User: The target is a PEGA domain-containing protein from Hydrogenovibrio sp. SC-1.

Target sequence: MKLNYFLVFFVALNILGCGGKNDTEPGGLDCTTSVYPGIAVYVFDQETDSPISCGATVVIGNGSFTETVTEVNLYDGFEGNCINFGALEGMVGKGSYTVIVSKVGYQDYVATDVEVVEGYCGVITTDVEVYLSK

Starting nanobody, numbered sequentially along the chain: QVQLAESGGGLVQAGGSLRLSCAASGRISDAYTMGWFRQAPGKERDFVAGIFMSSGNTYYADSVKGRFTITRDNYKNTLYLQMDSLKPEDTAVYYCKGVFSGDGYNGREDVWGQGTLVTVSS

This is the structural model for those sequences.
């Protein structure tokens, strides 16, 4: 818990504009410049346990905010047919959300109070495994 | 950050078998998903096989179903790809990928190995 946490905390300090820092104060942490999803939804068939993320729609909201996700993210540069193994990723920040998952042929699934928190380097992804019933 | 290192690639005749290993520097039980991808010369990187670490469920690209098997050993922190009935079109650099929890530093870490070359001669 120690060295990694130190490295992550390091970038919270500021320098010209926004800066990571490798040479700043003791206890500082380096953060990546990557932007992470707040919520990643993996969708499964409840009877077979098969991944079925392709063709699913995920709606993430918290009253005044709504994000709709219909593309499955697997890896940058991947082409071809959608791969059911991947996740539907919402780029939401810290907050408490309602997550609605729908797919043709399945009943809608609703999860409330899905919490997204921030760590030292920004949002910590909340992974959600959703099992859909027909 | 967990690091991944692939091994086991090499030259093999069509119809042969190889077993790839992906050694992790940390616990693979902390991953959400792990998988194998491959990149043939001049082509995009393609999905080969994946495993959901919590359930153990696996998923395969259609081109490898019935021939390849993804497995894991949580004690050795190693992911495997058994490749049987190899064909020349399986020739590629094979990459291991893991999606790990950020442990409070980063929310999620996508980690790739450096790749191992598999060449299948006709």
């Amino acid at each position: 818990m120690k060295l990694n946490y130190f490295l992550v905390f390091f970038v919270a300090l500021n320098i010209l504009g926004c800066g990571g820092k490798n040479d700043t104060e003791p206890g500082g942490l380096d953060c990546t410049t990557s932007v992470y999803p707040g919520i990643a939804v993996y969708v499964f068939d409840q009877e077979t346990d098969s991944p079925i993320s392709c063709g699913a729609t995920v709606v993430i909201g918290n009253g005044s905010f709504t994000e709709t996700v219909t593309e499955v993210n697997l890896y940058d540069g991947f082409e071809g047919n959608c791969i059911n193994f991947g996740a539907l990723e919402g780029m939401v920040g810290k907050g408490s959300y309602t997550v609605i998952v729908s797919k043709v042929g399945y009943q809608d699934y609703v999860a409330t109070d899905v919490e997204v928190v921030e760590g030292y380097c920004g949002v910590i992804t909340t992974d959600v495994e959703v099992y859909l019933s027909k | 950050q967990v690091q991944l290192a692939e091994s086991g690639g090499g030259l093999v005749q069509a119809g042969g078998s190889l077993r790839l290993s992906c050694a992790a520097s940390g616990r693979i039980s902390d991953a959400y998903t792990m998988g194998w991808f491959r990149q043939a010369p001049g082509k995009e990187r393609d999905f080969v096989a994946g495993i959901f670490m919590s359930s153990g469920n696996t998923y395969y690209a259609d081109s490898v179903k019935g021939r390849f098997t993804i497995t894991r050993d949580n004690y050795k922190n190693t992911l495997y790809l058994q490749m049987d009935s190899l064909k020349p079109e399986d020739t590629a650099v094979y990459y291991c990928k893991g999606v790990f929890s950020g442990d409070g530093y980063n929310g999620r870490e996508d980690v790739w190995g450096q790749g191992t070359l598999v060449t299948v001669s006709s």

Expert: All structures and binding effects discussed here are computed, and none is an experimental observation.

User: What does G50Q+F52Y do in the binder's CDR2?

Expert: This mutant ranks far lower than the starting design, which remains the incumbent. Binder Gly50 only grazes target Phe85, while binder Phe52 rests against target Tyr42, Phe44 and Phe85. The mutant has no reliable pose. Added bulk and polarity may suit this aromatic patch poorly, but the two edits cannot be judged separately.

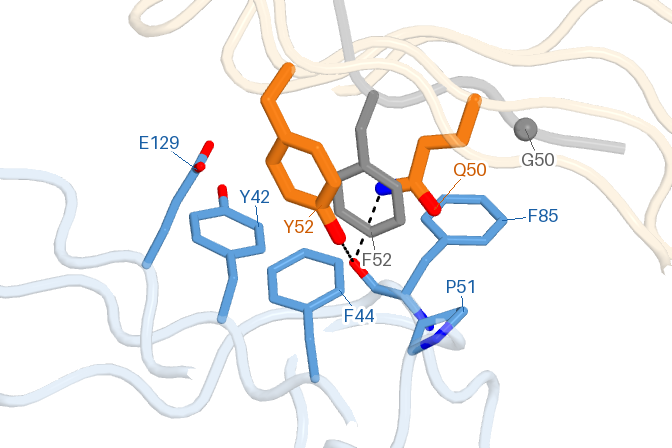
G50Q+F52Y near target Tyr42, Phe44 and Phe85, with old side chains gray, new ones orange and target residues blue. Dashes in these pictures mark polar contacts in a single prediction; the description keeps to bonds found in a majority of the models.

User: And Y59L, also in CDR2?

Expert: It is predicted to bind much worse, so the incumbent stays. Binder Tyr59 lies against target Pro51, Ile83, Asn84 and Phe85, and with leucine the complex cannot be placed with confidence. Leucine is hydrophobic too, but probably lacks the reach and flat face to cover that surface.

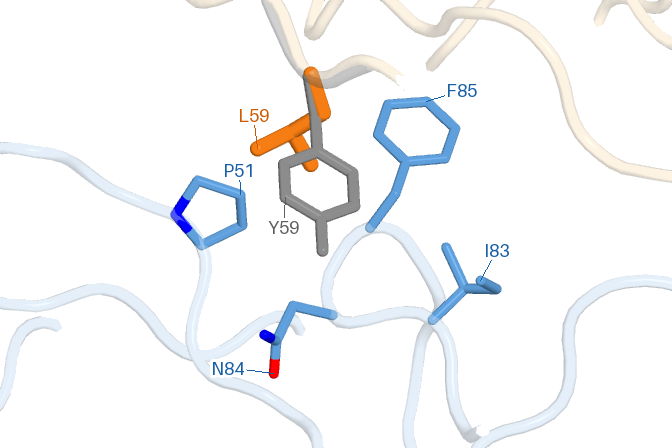
Y59L overlaid on the earlier pose, beside target Pro51, Ile83, Asn84 and Phe85.

User: What about G102E in CDR3?

Expert: The modelled interface improves, and this mutant becomes the incumbent. Neither glycine nor glutamate at binder position 102 touches the target consistently. Elsewhere, binder framework residue Glu44 gains a hydrogen bond to target Asn81. The effect may be indirect, perhaps through the shape of the loop, but the contacts do not settle it.

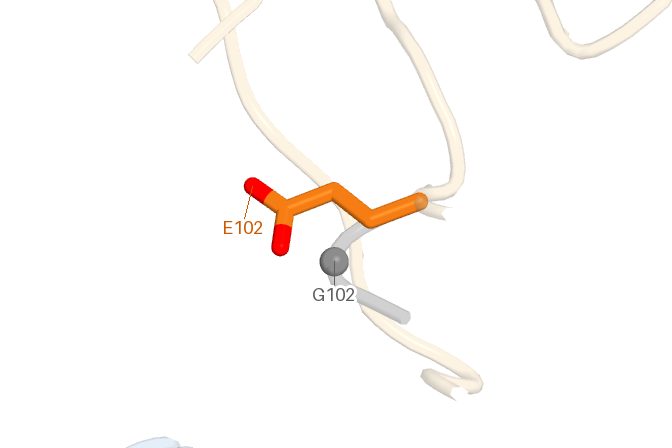
G102E with the earlier binder overlaid on the new pose, and no target residue near enough to draw.

User: How does Y105N in CDR3 compare?

Expert: It ranks lower and is dropped. Binder Tyr105 leans on target Leu29, whereas asparagine merely brushes target Asp30 and Thr32. Binder Arg108 also loses its salt bridge to target Glu89. The ring's hydrophobic contact may help hold CDR3 in position.

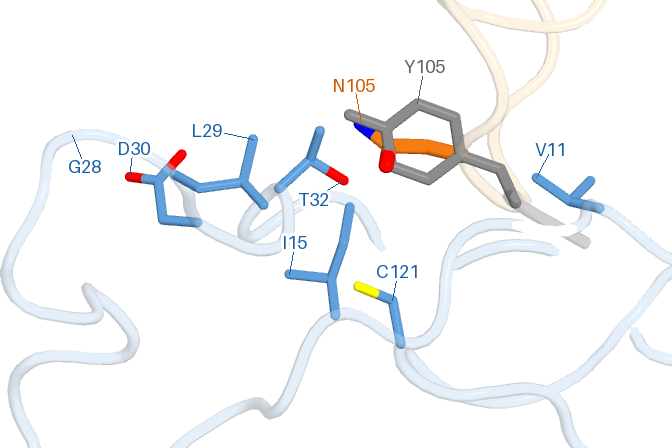
Y105N near target Gly28, Leu29, Asp30 and Thr32.

User: What happens with G50S+R108S, in CDR2 and CDR3?

Expert: The pair is computed to be highly unfavorable, leaving the incumbent in place. Binder Arg108 packs against target Tyr36, Pro37 and Thr125, hydrogen-bonds to Tyr42 and Tyr75, and forms salt bridges with Glu89 and Asp127. Serine is too short to span that site and has no charge. No dependable pose emerges, though the serine replacing binder Gly50, next to target Phe85, could share the blame.

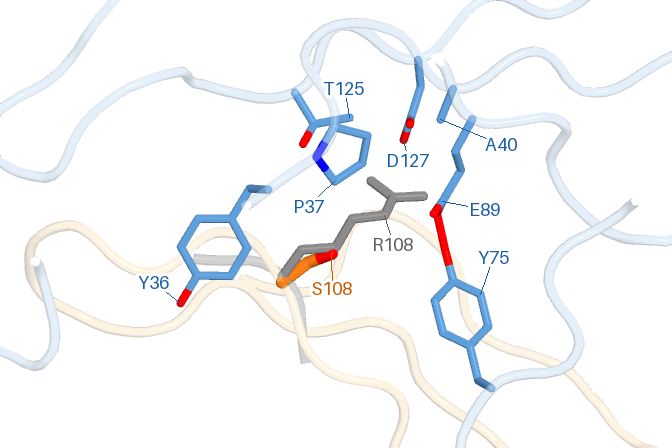
R108S overlaid on the earlier pose, among target Tyr36, Tyr75, Glu89 and Asp127.

User: And R108Y on its own?

Expert: This mutant is predicted to bind far more weakly, and the binder keeps Arg108. Again the pose is uncertain. Tyrosine offers bulk and a hydroxyl, but it cannot form salt bridges with target Glu89 and Asp127, which suggests that filling the space is not enough.

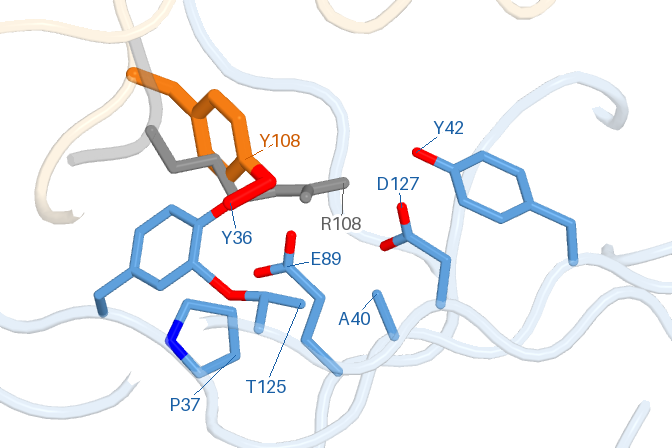
R108Y among target Tyr36, Tyr42, Glu89 and Asp127.

User: What about Y32K+Y59P, in CDR1 and CDR2?

Expert: The modelled interface deteriorates, so neither edit is kept. Binder Tyr32 makes only glancing contact with target Thr125 and Asp127, and lysine adds a salt bridge to the latter. In this incumbent, binder Tyr59 sits against target Phe44, Asp49, Phe85 and Tyr131, with hydrogen bonds to Glu129 and Tyr131. Proline retains only the packing against Phe44 and Phe85.

Other contacts appear: binder Asn57 hydrogen-bonds to target Tyr131, binder Asn106 meets target Val123, and binder Trp112 bonds to the backbone of target Asp76. Losing Tyr59 plausibly outweighs these gains, although the edits are not tested apart.

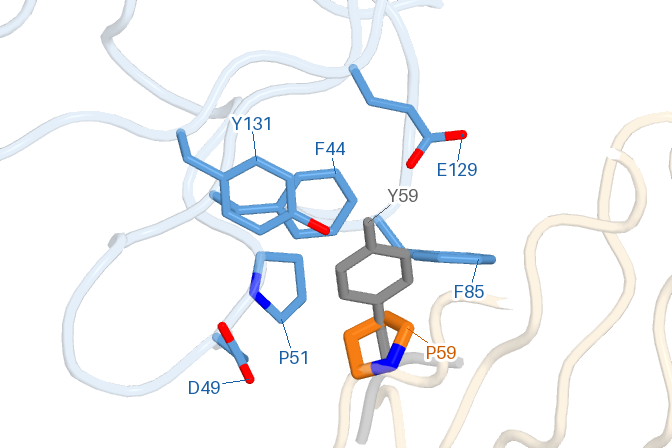
Y59P beside target Phe44, Phe85, Glu129 and Tyr131.

User: How does R108K fare?

Expert: It ranks far below the incumbent and is discarded. Lysine preserves the positive charge, yet yields no trustworthy pose. The likely difference is arginine's broad, flat guanidinium group, which can donate hydrogen bonds in several directions, reaching target Tyr42 and Tyr75 as well as Glu89 and Asp127.

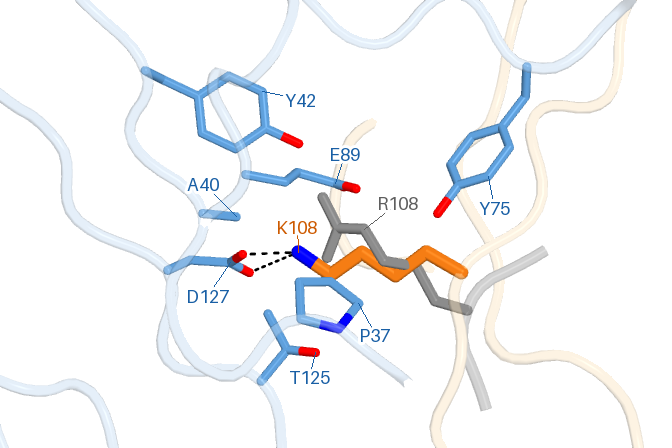
R108K among target Tyr42, Tyr75, Glu89 and Asp127.

User: And Y59R+N106M, in CDR2 and CDR3?

Expert: Predicted binding is much worse, and the incumbent holds. Arginine removes the binder's Tyr59 ring from target Phe44 and Phe85. Methionine replaces binder Asn106, which only skims target Gly119 and the stretch from Cys121 to Ile124. With no settled pose, neither edit can be singled out, though the result fits a preference for tyrosine at position 59.

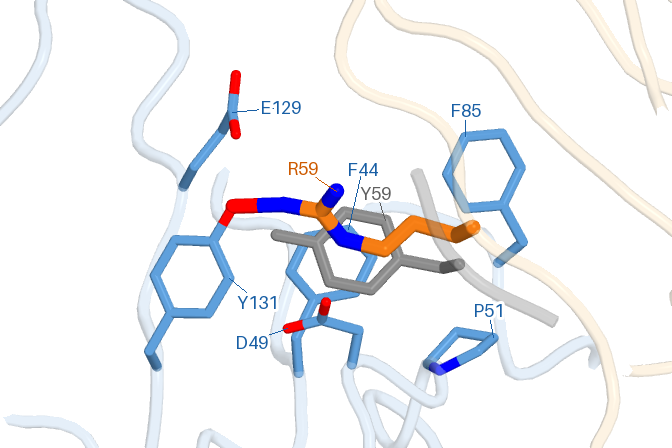
Y59R near target Phe44, Asp49, Phe85 and Glu129.

User: What does S55T+D110K do in those same loops?

Expert: This mutant is predicted to bind more tightly and takes over as the incumbent. Binder Thr55 keeps the hydrogen bond that serine makes to target Glu129. Binder Asp110 packs only against target Tyr75, while lysine also reaches Asn73 and Leu74 and forms a salt bridge with Glu89. Reversing the charge beside an acidic patch is the likelier source of the gain, but a contribution from threonine cannot be excluded.

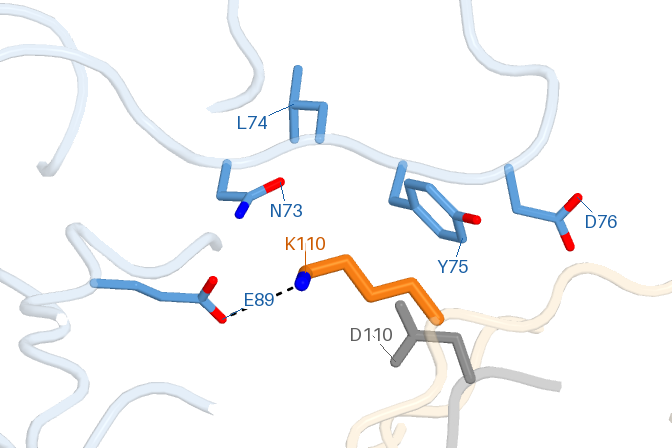
D110K beside target Asn73, Leu74, Tyr75 and Glu89.

User: What about R108K+K110R in CDR3?

Expert: The swap is computed to be strongly unfavorable and is not carried forward. The pose shifts. At binder position 108, lysine holds on to target Thr125 and Asp127 but gives up Tyr36, Pro37, the hydrogen bond to Tyr42 and the salt bridge to Glu89. At binder position 110, arginine keeps target Tyr75 and Glu89 but loses Asn73 and Leu74. Net charge is unchanged, so side-chain shape seems to matter. Given the earlier R108K result, this says little about K110R alone.

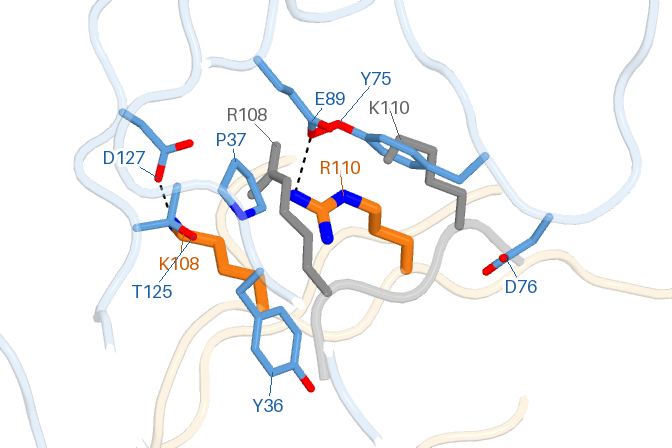
R108K+K110R near target Tyr36, Tyr75, Glu89 and Asp127.

User: And K110L+V111M, also in CDR3?

Expert: The modelled interface deteriorates sharply, so the incumbent is unchanged. Binder Leu110 still touches target Tyr75, but loses Asn73, Leu74 and the salt bridge to Glu89. Neither valine nor methionine at binder position 111 makes lasting contact, and binder Tyr32 comes away from target Asp127. The missing charge is a plausible cause, though methionine could act indirectly.

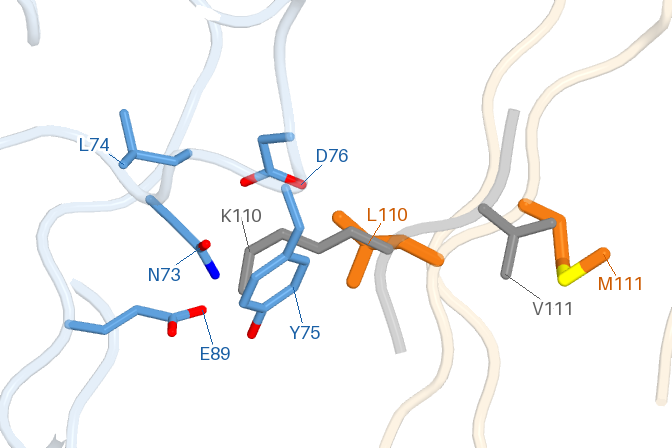
K110L+V111M near target Asn73, Leu74, Tyr75 and Glu89.

User: How does N106L in CDR3 compare?

Expert: It ranks much lower and is set aside. In the current incumbent, binder Asn106 nestles against target Tyr36 and Cys121, whereas leucine contacts target Ile124 instead. Binder Tyr32 loses target Asp127, and binder Arg108 loses its salt bridge to target Glu89. A hydrophobic side chain here may pull the loop out of register.

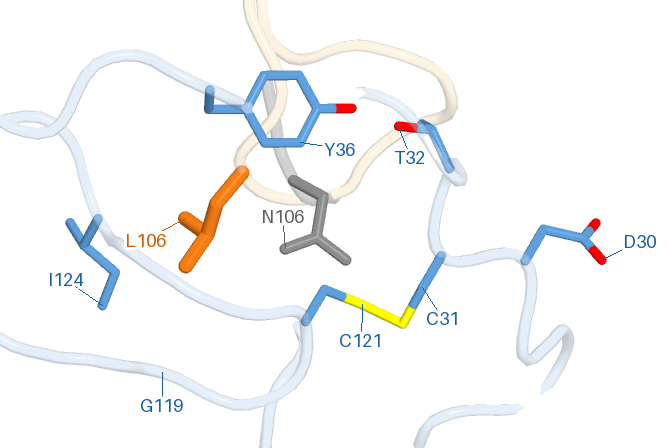
N106L near target Tyr36, Cys121 and Ile124.

User: What happens with F52W in CDR2?

Expert: It is predicted to bind far worse, so the binder retains Phe52. That ring fits against target Tyr42, Phe44, Phe85 and Glu129, and tryptophan leaves the pose unresolved. Together with the mutant containing F52Y, this suggests little room for anything larger than phenylalanine.

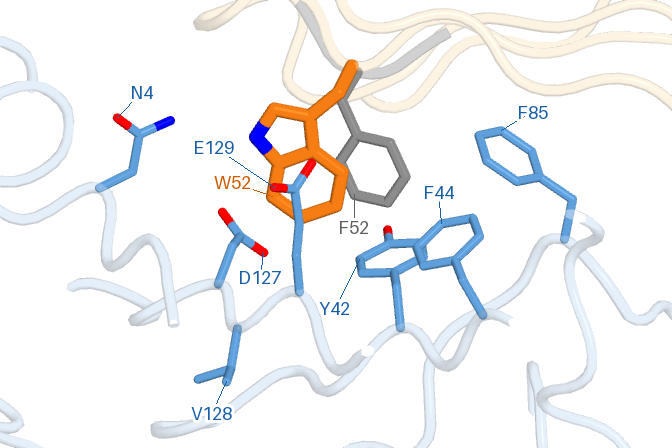
F52W among target Tyr42, Phe44, Phe85 and Glu129.

User: And N57I, in the same loop?

Expert: This mutant ranks higher and becomes the incumbent. Binder Asn57 hydrogen-bonds to target Glu129, while isoleucine packs against target Phe44, Asp49 and Pro51. The pose shifts, and binder Tyr32 now lies against target Tyr42 and Glu129, hydrogen-bonding to the latter. Some packing is lost: binder Phe37, Phe47 and Phe52 leave target Ile83, Pro51 and Glu129, respectively. Isoleucine appears to extend the hydrophobic contact while Tyr32 takes over the polar one.

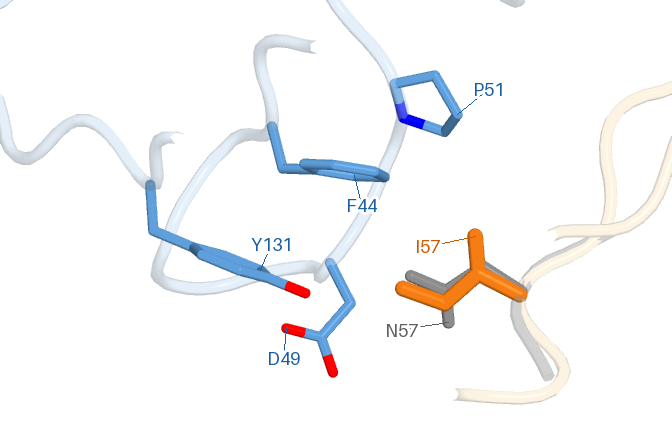
N57I with the earlier binder overlaid on the new pose, near target Phe44, Asp49 and Pro51.

User: Which design is best overall?

Expert: The one carrying S55T+N57I+G102E+D110K, which ranks far higher than the start and has a confidently predicted interface.

Its sequence: QVQLAESGGGLVQAGGSLRLSCAASGRISDAYTMGWFRQAPGKERDFVAGIFMSTGITYYADSVKGRFTITRDNYKNTLYLQMDSLKPEDTAVYYCKGVFSEDGYNGREKVWGQGTLVTVSS

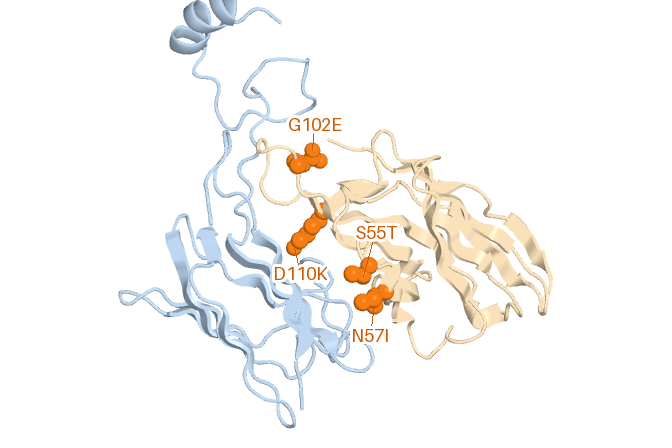
The whole final complex, with the target pale blue, the binder pale orange and the changed side chains as orange spheres.

User: What does this target want from a binder?

Expert: The predictions favor hydrophobic cover for the target surface around Tyr42, Phe44, Pro51 and Phe85. The binder supplies it with phenylalanine at 52, isoleucine at 57 and tyrosine at 59, which also hydrogen-bonds to target Asn84. Binder Tyr32 engages target Glu129, and framework residues Phe37, Phe47 and Trp112 cover the region around target Leu74 and Tyr75, though those framework positions are never varied.

They also favor positive charge of the appropriate shape facing the target's acidic residues. Binder position 108 needs arginine to link target Tyr42, Glu89 and Asp127, and lysine at 110 pairs with target Asp76 and Glu89. Nearby in CDR3, tyrosine at 105 and asparagine at 106 are preferred, while glutamate at 102 helps without steady contact.

The predictions argue against replacing binder Arg108, even with lysine, enlarging Phe52, removing the rings of Tyr59 or Tyr105, or putting leucine at 106. Less certainly, because those edits come in pairs, they discourage adding a side chain at Gly50 or removing the positive charge at 110.